Interviewer: What surface of the target does this binder cover?

Designer: A largely hydrophobic patch of helix, strand and loop on a GmrSD restriction endonuclease C-terminal domain-containing protein from Microbulbifer. Every structure and outcome here is computed, and none is measured.

Interviewer: The target sequence is: MRLLTLFILAAALNGCDEPETYDRQQWLPRWSDADGDCQNTRQELLIRLSLAPVTFSNEKACTVVSGLWMDPYTGQFFQKASDLDVEHIVPLSWAHKHGGANWTREQRRTFAEDPASLWLVDDGHNESRGDKGPGEWLPPYLPARTIYTQQFQIIAEKYGLM

The starting binder, 92 residues long, is: QNKKKAKKLLKKRIKKLKKAYKEKKEYLLKQKGLSDKEIEEKVNSWLESIKNEFMEEVRSEKDISNDEPLKILKKFMKFKEKVRKKLLKEVR

Predicted starting complex, target first:
């Protein structure tokens, strides 16, 4: 009776509990500067992914201002770093809904900063995706759709979200 | 000038893609049981890999600077799209 009562109560509590609401601060409050060189994850991506030499705002070389990037969602080229955002191929909110709500903060941070999950995209044209996956949204550039869907699946499977 | 080197790099890549296109077309025409969607996915993935190769060649070319990387990448992207459309029309 005591063990059966405890099991029923625990099952009822677990069955009624909702996952925590998605909160970006619990996933990625800020881009890290893991090697302490003043270049955070965004700056490192801008340098690594540029198709031409980058320029910096000053001699300290902390902040990229120009280069050459292709937005994989649109196939358009950009030369100003300020026109680009770091995009999570698998949205943090999507990951939260599909299993990430149960992760530790360290696991969430590891996911959020995995270089394999990060693209540079035009911040002016791609804000409509939100928390959608490939069944609900696809990039407008047709040749990008296959690669986007494949990479989404690779990342989601890597982290057990599919 | 870096303009001449950029044009040479683009010309070489276009020639390579024209040769690869003939081989890819022959391969796809021999495939059986592929849906139109599966064929499109194969063509898109193949051309994306070729674009990534060219982008890496442009990135690694130290003597090509200023606006020349952008110019040849845009020209290549236009040519790549023509190849994609032509190939899909021929093999579907």
């Amino acid at each position: 009776m005591r063990l059966l009562t405890l099991f029923i109560l625990a099952a009822a509590l677990n069955g009624c509990d909702e996952p925590e609401t998605y909160d970006r601060q619990q996933w990625l409050p800020r881009w890290s500067d893991a090697d302490g060189d003043c270049q955070n994850t965004r700056q490192e991506l801008l340098i690594r992914l540029s198709l031409a030499p980058v320029t910096f705002s000053n001699e300290k070389a902390c902040t990229v201002v120009s280069g050459l990037w292709m937005d994989p969602y649109t196939g358009q080229f950009f030369q100003k770093a300020s026109d680009l955002d770091v995009e999570h191929i698998v949205p943090l909110s999507w990951a939260h809904k599909h299993g990430g709500a149960n992760w530790t903060r360290e696991q969430r941070r590891t996911f959020a900063e995995d270089p394999a999950s990060l693209w540079l995209v035009d911040d002016g044209h791609n804000e409509s995706r939100g928390d959608k996956g490939p069944g609900e949204w696809l990039p407008p550039y047709l040749p990008a759709r296959t690669i986007y869907t494949q990479q989404f699946q690779i990342i989601a499977e890597k982290y057990g979200l599919m | 000038q870096n303009k001449k080197k950029a044009k040479k790099l683009l010309k070489k890549r276009i020639k390579k893609l024209k040769k690869a296109y003939k081989e890819k077309k022959e391969y796809l025409l021999k495939q059986k049981g592929l849906s139109d969607k599966e064929i499109e996915e194969k063509v898109n993935s193949w051309l994306e890999s070729i674009k990534n190769e060219f982008m890496e060649e442009v990135r690694s070319e130290k003597d090509i600077s200023n606006d020349e990387p952008l110019k040849i990448l845009k020209k290549f992207m236009k040519f790549k799209e023509k190849v994609r459309k032509k190939l899909l029309k021929e093999v579907r």

The binder's Met77, in helix 3, rests against the target's Phe77. Would Met77Leu help or hurt the predicted interaction?

Designer: Hurt, badly. No reliable bound arrangement emerges. Leucine is also hydrophobic, but its shorter, branched shape may fit less well.

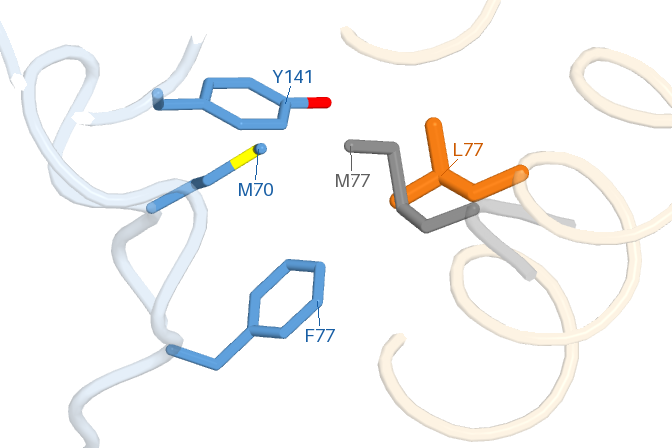
Met77Leu near the target's Met70, Phe77 and Tyr141, with the old side chain gray, the new one orange and target residues blue. Each close-up shows one of several predicted models, with close polar atoms joined by dashes; the text follows the consensus of the predictions, so the two can differ.

Interviewer: In binder helix 2, Glu48 lies against the target's Ile147. Is the Glu48Val variant predicted to be stronger or weaker?

Designer: Much weaker, with no dependable placement. Valine may lack the reach, and it is less suited to helices.

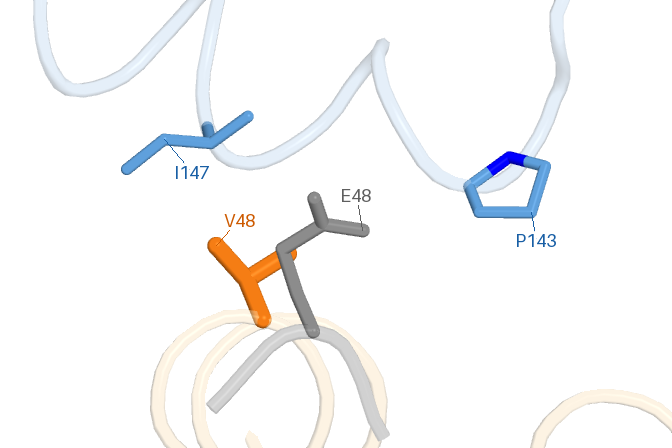
Glu48Val near the target's Pro143 and Ile147.

Interviewer: Glu81, in binder helix 3, has no consistent target contact. Is predicted binding lost with Glu81Asp?

Designer: No, it's gained, and this becomes the working design. Asp81 touches and hydrogen-bonds to the target's Tyr141, probably because the shorter chain positions its carboxylate better. The binder's Asn44 and Ser45 also gain hydrogen bonds to the target's Thr146 and Gln150, respectively, and its Met77 reaches the target's Met70.

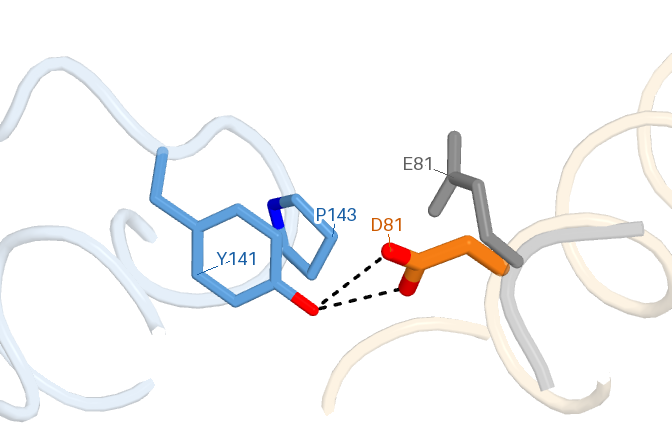
Glu81Asp near the target's Tyr141 and Pro143.

Interviewer: The binder's Met77 now sits against the target's Met70, Phe77 and Tyr141. Should we expect looser binding after Met77His?

Designer: Yes, far looser, and the model finds no convincing complex. Like leucine, the polar histidine ring probably cannot mimic methionine's flexible fit.

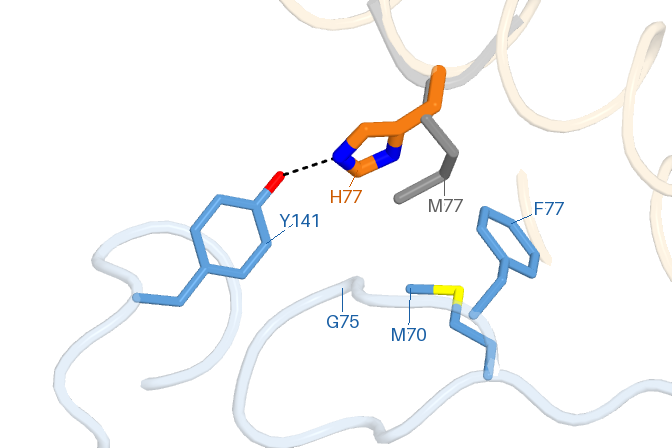
Met77His near the target's Met70, Gly75, Phe77 and Tyr141.

Interviewer: Lys74, in binder helix 3, leans on the target's Phe77. Describe the predicted consequence of Lys74Arg.

Designer: Decline. It is large, leaving the binder's position uncertain. The charge is unchanged, so arginine's broader tip may be the difficulty.

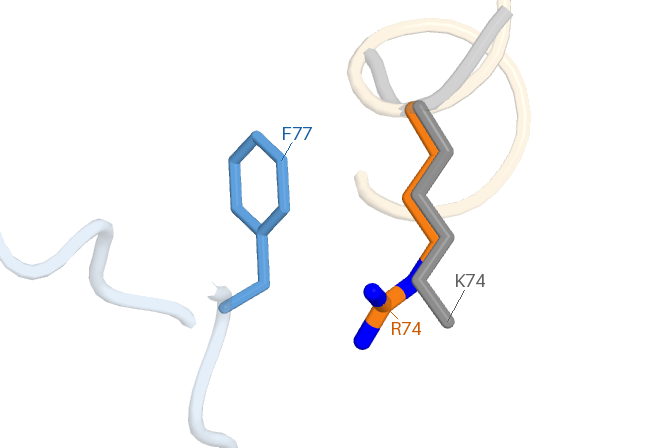
Arg74 of Lys74Arg, overlaid on the earlier pose, near the target's Phe77.

Interviewer: Leu70, on that helix, contacts the target's Leu68 and Phe77. Does Leu70Lys make the modelled binder stick better?

Designer: No, it makes binding much worse, with no trustworthy docking. A charge probably sits poorly against those nonpolar side chains.

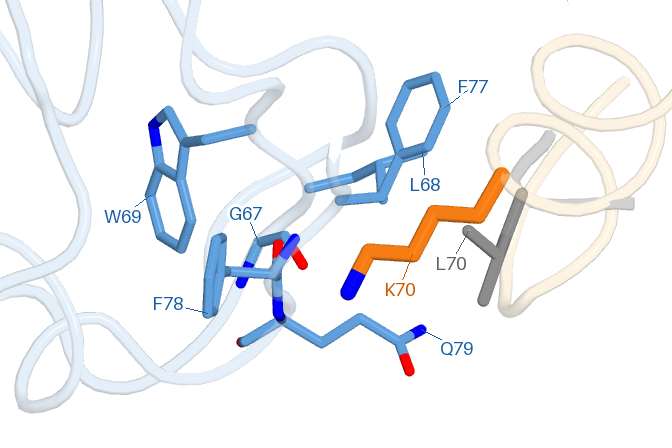
Leu70Lys, overlaid on the earlier pose, near the target's Leu68, Phe77 and Gln79.

Interviewer: Farther along helix 3, the binder's Arg84 meets the target's Pro143. Would Arg84Lys be expected to help or hurt?

Designer: Hurt, considerably. The complex can no longer be modelled reliably. Arginine's flat end may cover the proline ring in a way lysine cannot.

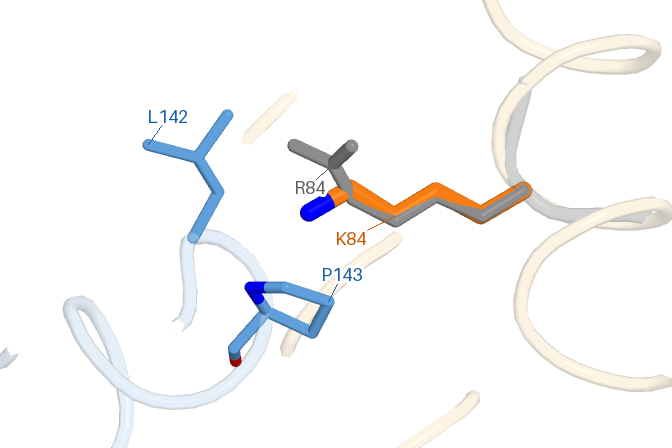
Arg84Lys, overlaid on the earlier pose, near the target's Leu142 and Pro143.

Interviewer: Lys80, also in helix 3, hydrogen-bonds to the target's Tyr141. Is Lys80Met a stronger or weaker predicted binder than the working design?

Designer: Stronger, so it is carried forward. Met80 has no lasting target contact, though the binder's Asn44 regains its starting contact with the target's Pro143. Perhaps the lysine bond was dispensable with Asp81 engaging Tyr141, but the contacts don't fully explain the gain.

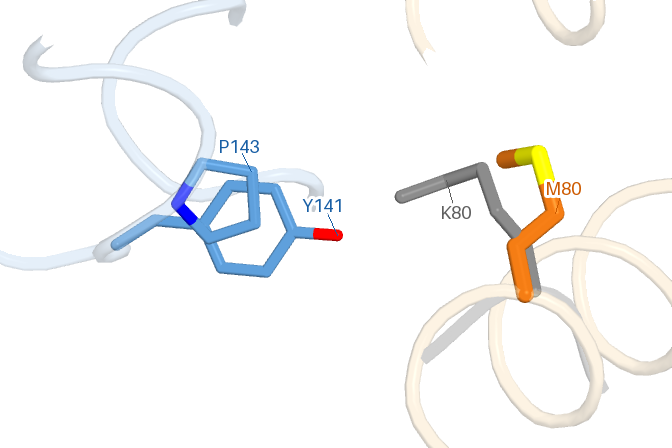
Lys80Met near the target's Tyr141 and Pro143.

Interviewer: Leu73, in binder helix 3, nestles against the target's Leu51 and Phe77. Is binding lost with Leu73Arg in the prediction?

Designer: Yes, it declines sharply, and no credible complex appears. Burying a bulky, charged group between those hydrophobic residues is likely costly.

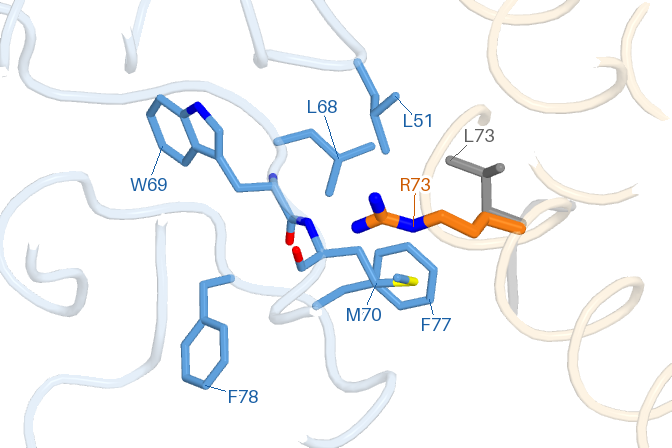
Leu73Arg, overlaid on the earlier pose, near the target's Leu51, Met70 and Phe77.

Interviewer: Pro69, early in that helix, only grazes the target's Leu68. Is the target expected to be bound less tightly after Pro69Ala?

Designer: No, more tightly, making this the working design. Ala69 still just brushes Leu68, but the binder's Asn66 now touches the target's Ala52 and hydrogen-bonds to its Gln79 and Gly67 backbone. Removing proline's rigid ring may let the helix's beginning settle against those loops.

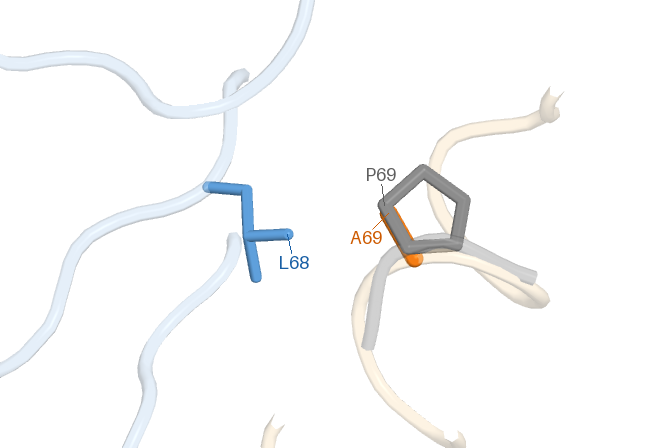
Pro69Ala near the target's Leu68.

Interviewer: Take that same Asn66, with its contacts to Ala52, Gly67 and Gln79. What is predicted for Asn66Met?

Designer: Decline. The binder docks differently, with Met66 against the target's Pro72, Trp119, Tyr141, Pro143, Ala144 and Ile147, and a backbone-to-backbone hydrogen bond to Pro143. Methionine cannot reproduce asparagine's side-chain bonds, and the new packing apparently doesn't compensate.

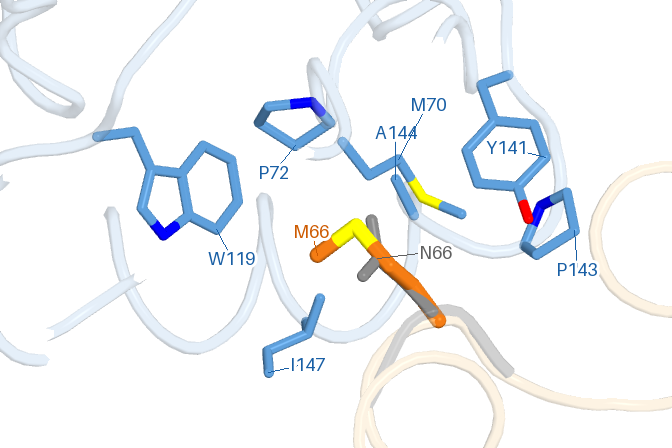
Asn66Met, with the old binder overlaid on the new pose, near the target's Trp119, Tyr141, Pro143 and Ile147.

Interviewer: The binder's Asp81 touches and hydrogen-bonds to the target's Tyr141. Does returning to glutamate, Asp81Glu, improve predicted binding?

Designer: No, it makes binding worse. Glu81 leaves Tyr141 and merely skims the target's Pro143. The charge is identical, which suggests length matters here.

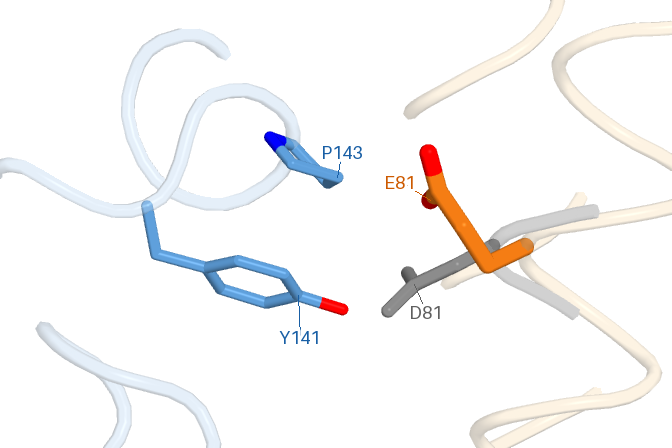
Asp81Glu near the target's Tyr141 and Pro143.

Interviewer: Lys51, in binder helix 2, lies on the target's Met70. Would Lys51Tyr help or hurt in the model?

Designer: Hurt, greatly, with no well-defined binding position. A rigid ring may crowd a space that suits slender lysine.

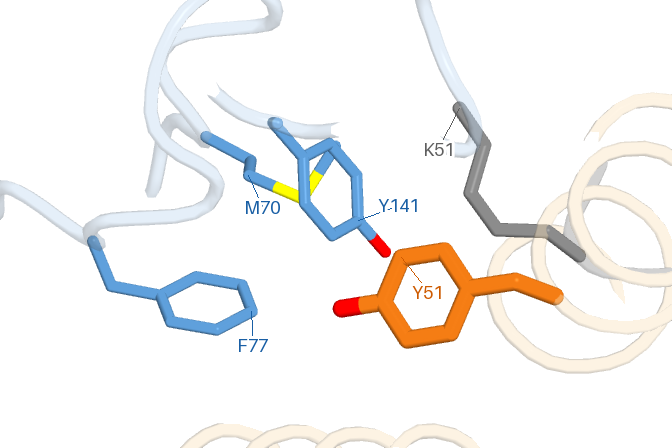
Lys51Tyr near the target's Met70, Phe77 and Tyr141.

Interviewer: Arg59, on the same helix, covers the target's Leu51 and hydrogen-bonds to its Ser50 backbone. Is Arg59Tyr predicted to be stronger or weaker?

Designer: Far weaker, and its placement is unreliable. Tyrosine probably cannot match arginine's flexible reach and hydrogen-bonding tip.

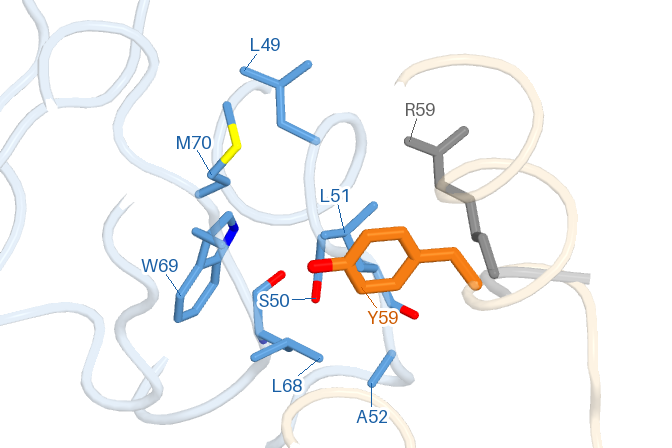
Arg59Tyr, overlaid on the earlier pose, near the target's Ser50, Leu51 and Ala52.

Interviewer: The binder's Glu48 still contacts the target's Ile147. Is predicted binding lost with Glu48Gln?

Designer: No, it's roughly preserved, and the working design keeps glutamate. Gln48 still meets Ile147, although the binder's Lys51 leaves the target's Met70 and its Arg59 loses the Ser50 bond. Taken with valine, this suggests shape matters more than charge.

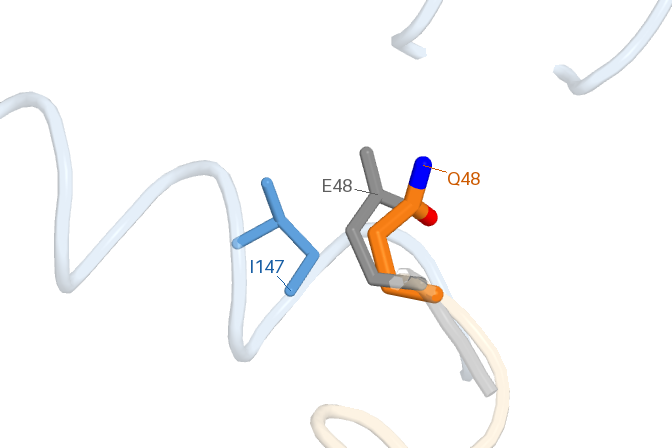
Glu48Gln near the target's Ile147.

Interviewer: The binder's Asn66 remains on the target's Ala52, bonded to Gly67 and Gln79. Should we expect a looser hold after Asn66Asp?

Designer: Yes, much looser. Asp66 only brushes the target's Ala52, Pro53, Leu68 and Gln79. The binder's Asp67 and Leu70 lose the target's Gln79, and its Leu73 loses Leu51. Like methionine, aspartate lacks the amide hydrogen-bond donor this site seems to need.

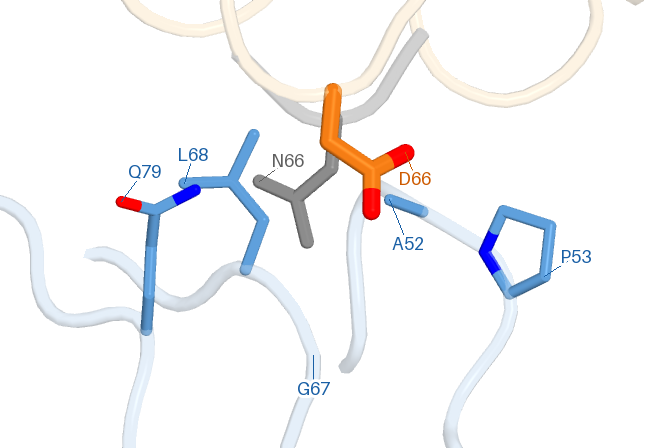
Asn66Asp near the target's Ala52, Gly67, Leu68 and Gln79.

Interviewer: The binder's Arg59 still engages the target's Ser50 and Leu51. What verdict describes the prediction for Arg59Thr?

Designer: Decline. The drop is steep. Thr59 keeps the Leu51 contact but not the Ser50 bond, while the binder's Asn66 loses its hydrogen bonds and its Asn44 leaves the target's Pro143. Since Glu48Gln tolerates losing the Ser50 bond, arginine probably steadies the interface more broadly.

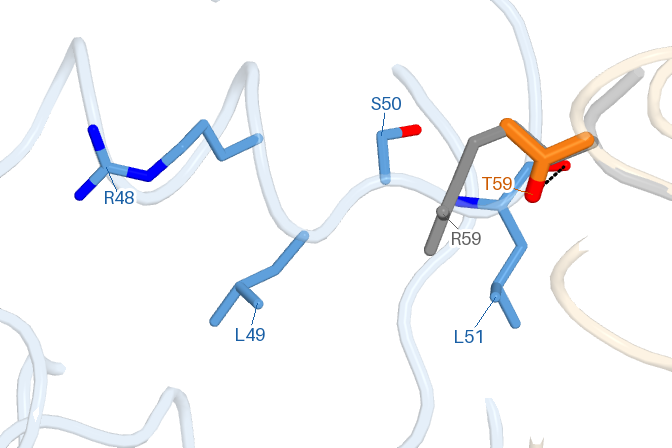
Arg59Thr near the target's Leu49, Ser50 and Leu51.

Interviewer: Which design is best overall?

Designer: The one combining the substitutions Glu81Asp, Lys80Met and Pro69Ala. It is predicted to bind far better than the starting binder, with a confidently modelled interface.

Its sequence is: QNKKKAKKLLKKRIKKLKKAYKEKKEYLLKQKGLSDKEIEEKVNSWLESIKNEFMEEVRSEKDISNDEALKILKKFMKFMDKVRKKLLKEVR

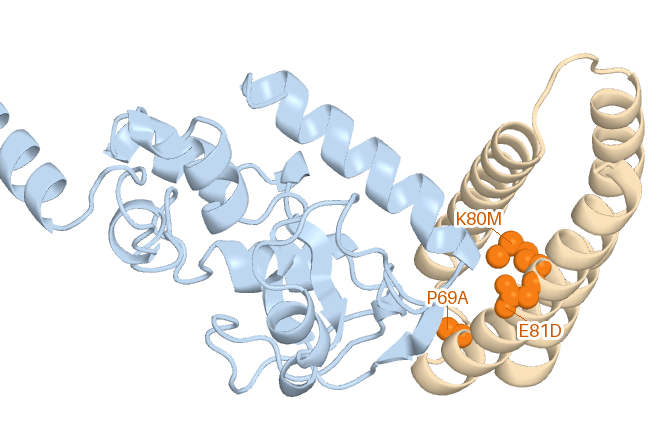
The whole final complex, with the target pale blue, the binder pale orange and side chains that differ from the start as orange spheres.

Interviewer: So what does this target want from a binder?

Designer: The predictions favor a hydrophobic center, with the binder's Leu70, Leu73, Met77 and the unvaried Met55 covering the target's Leu51, Leu68, Met70 and Phe77. Around it, they favor long side chains on the binder: Lys51, Arg59, Lys74, Arg84, and glutamate or glutamine at 48.

At the edges, they favor short polar groups: the binder's Asn66 for the target's Gly67 and Gln79, and its Asp81 for Tyr141. The binder's Asn44 and Ser45 add hydrogen bonds, though neither is varied. Alanine is preferred to proline at binder position 69, and methionine to lysine at 80, both seemingly acting indirectly.

The predictions argue against charges in the center, tyrosine at binder positions 51 or 59, and short, branched side chains at 48 or 59. Even conservative swaps, such as Met77Leu, Lys74Arg or Arg84Lys, carry a heavy predicted cost.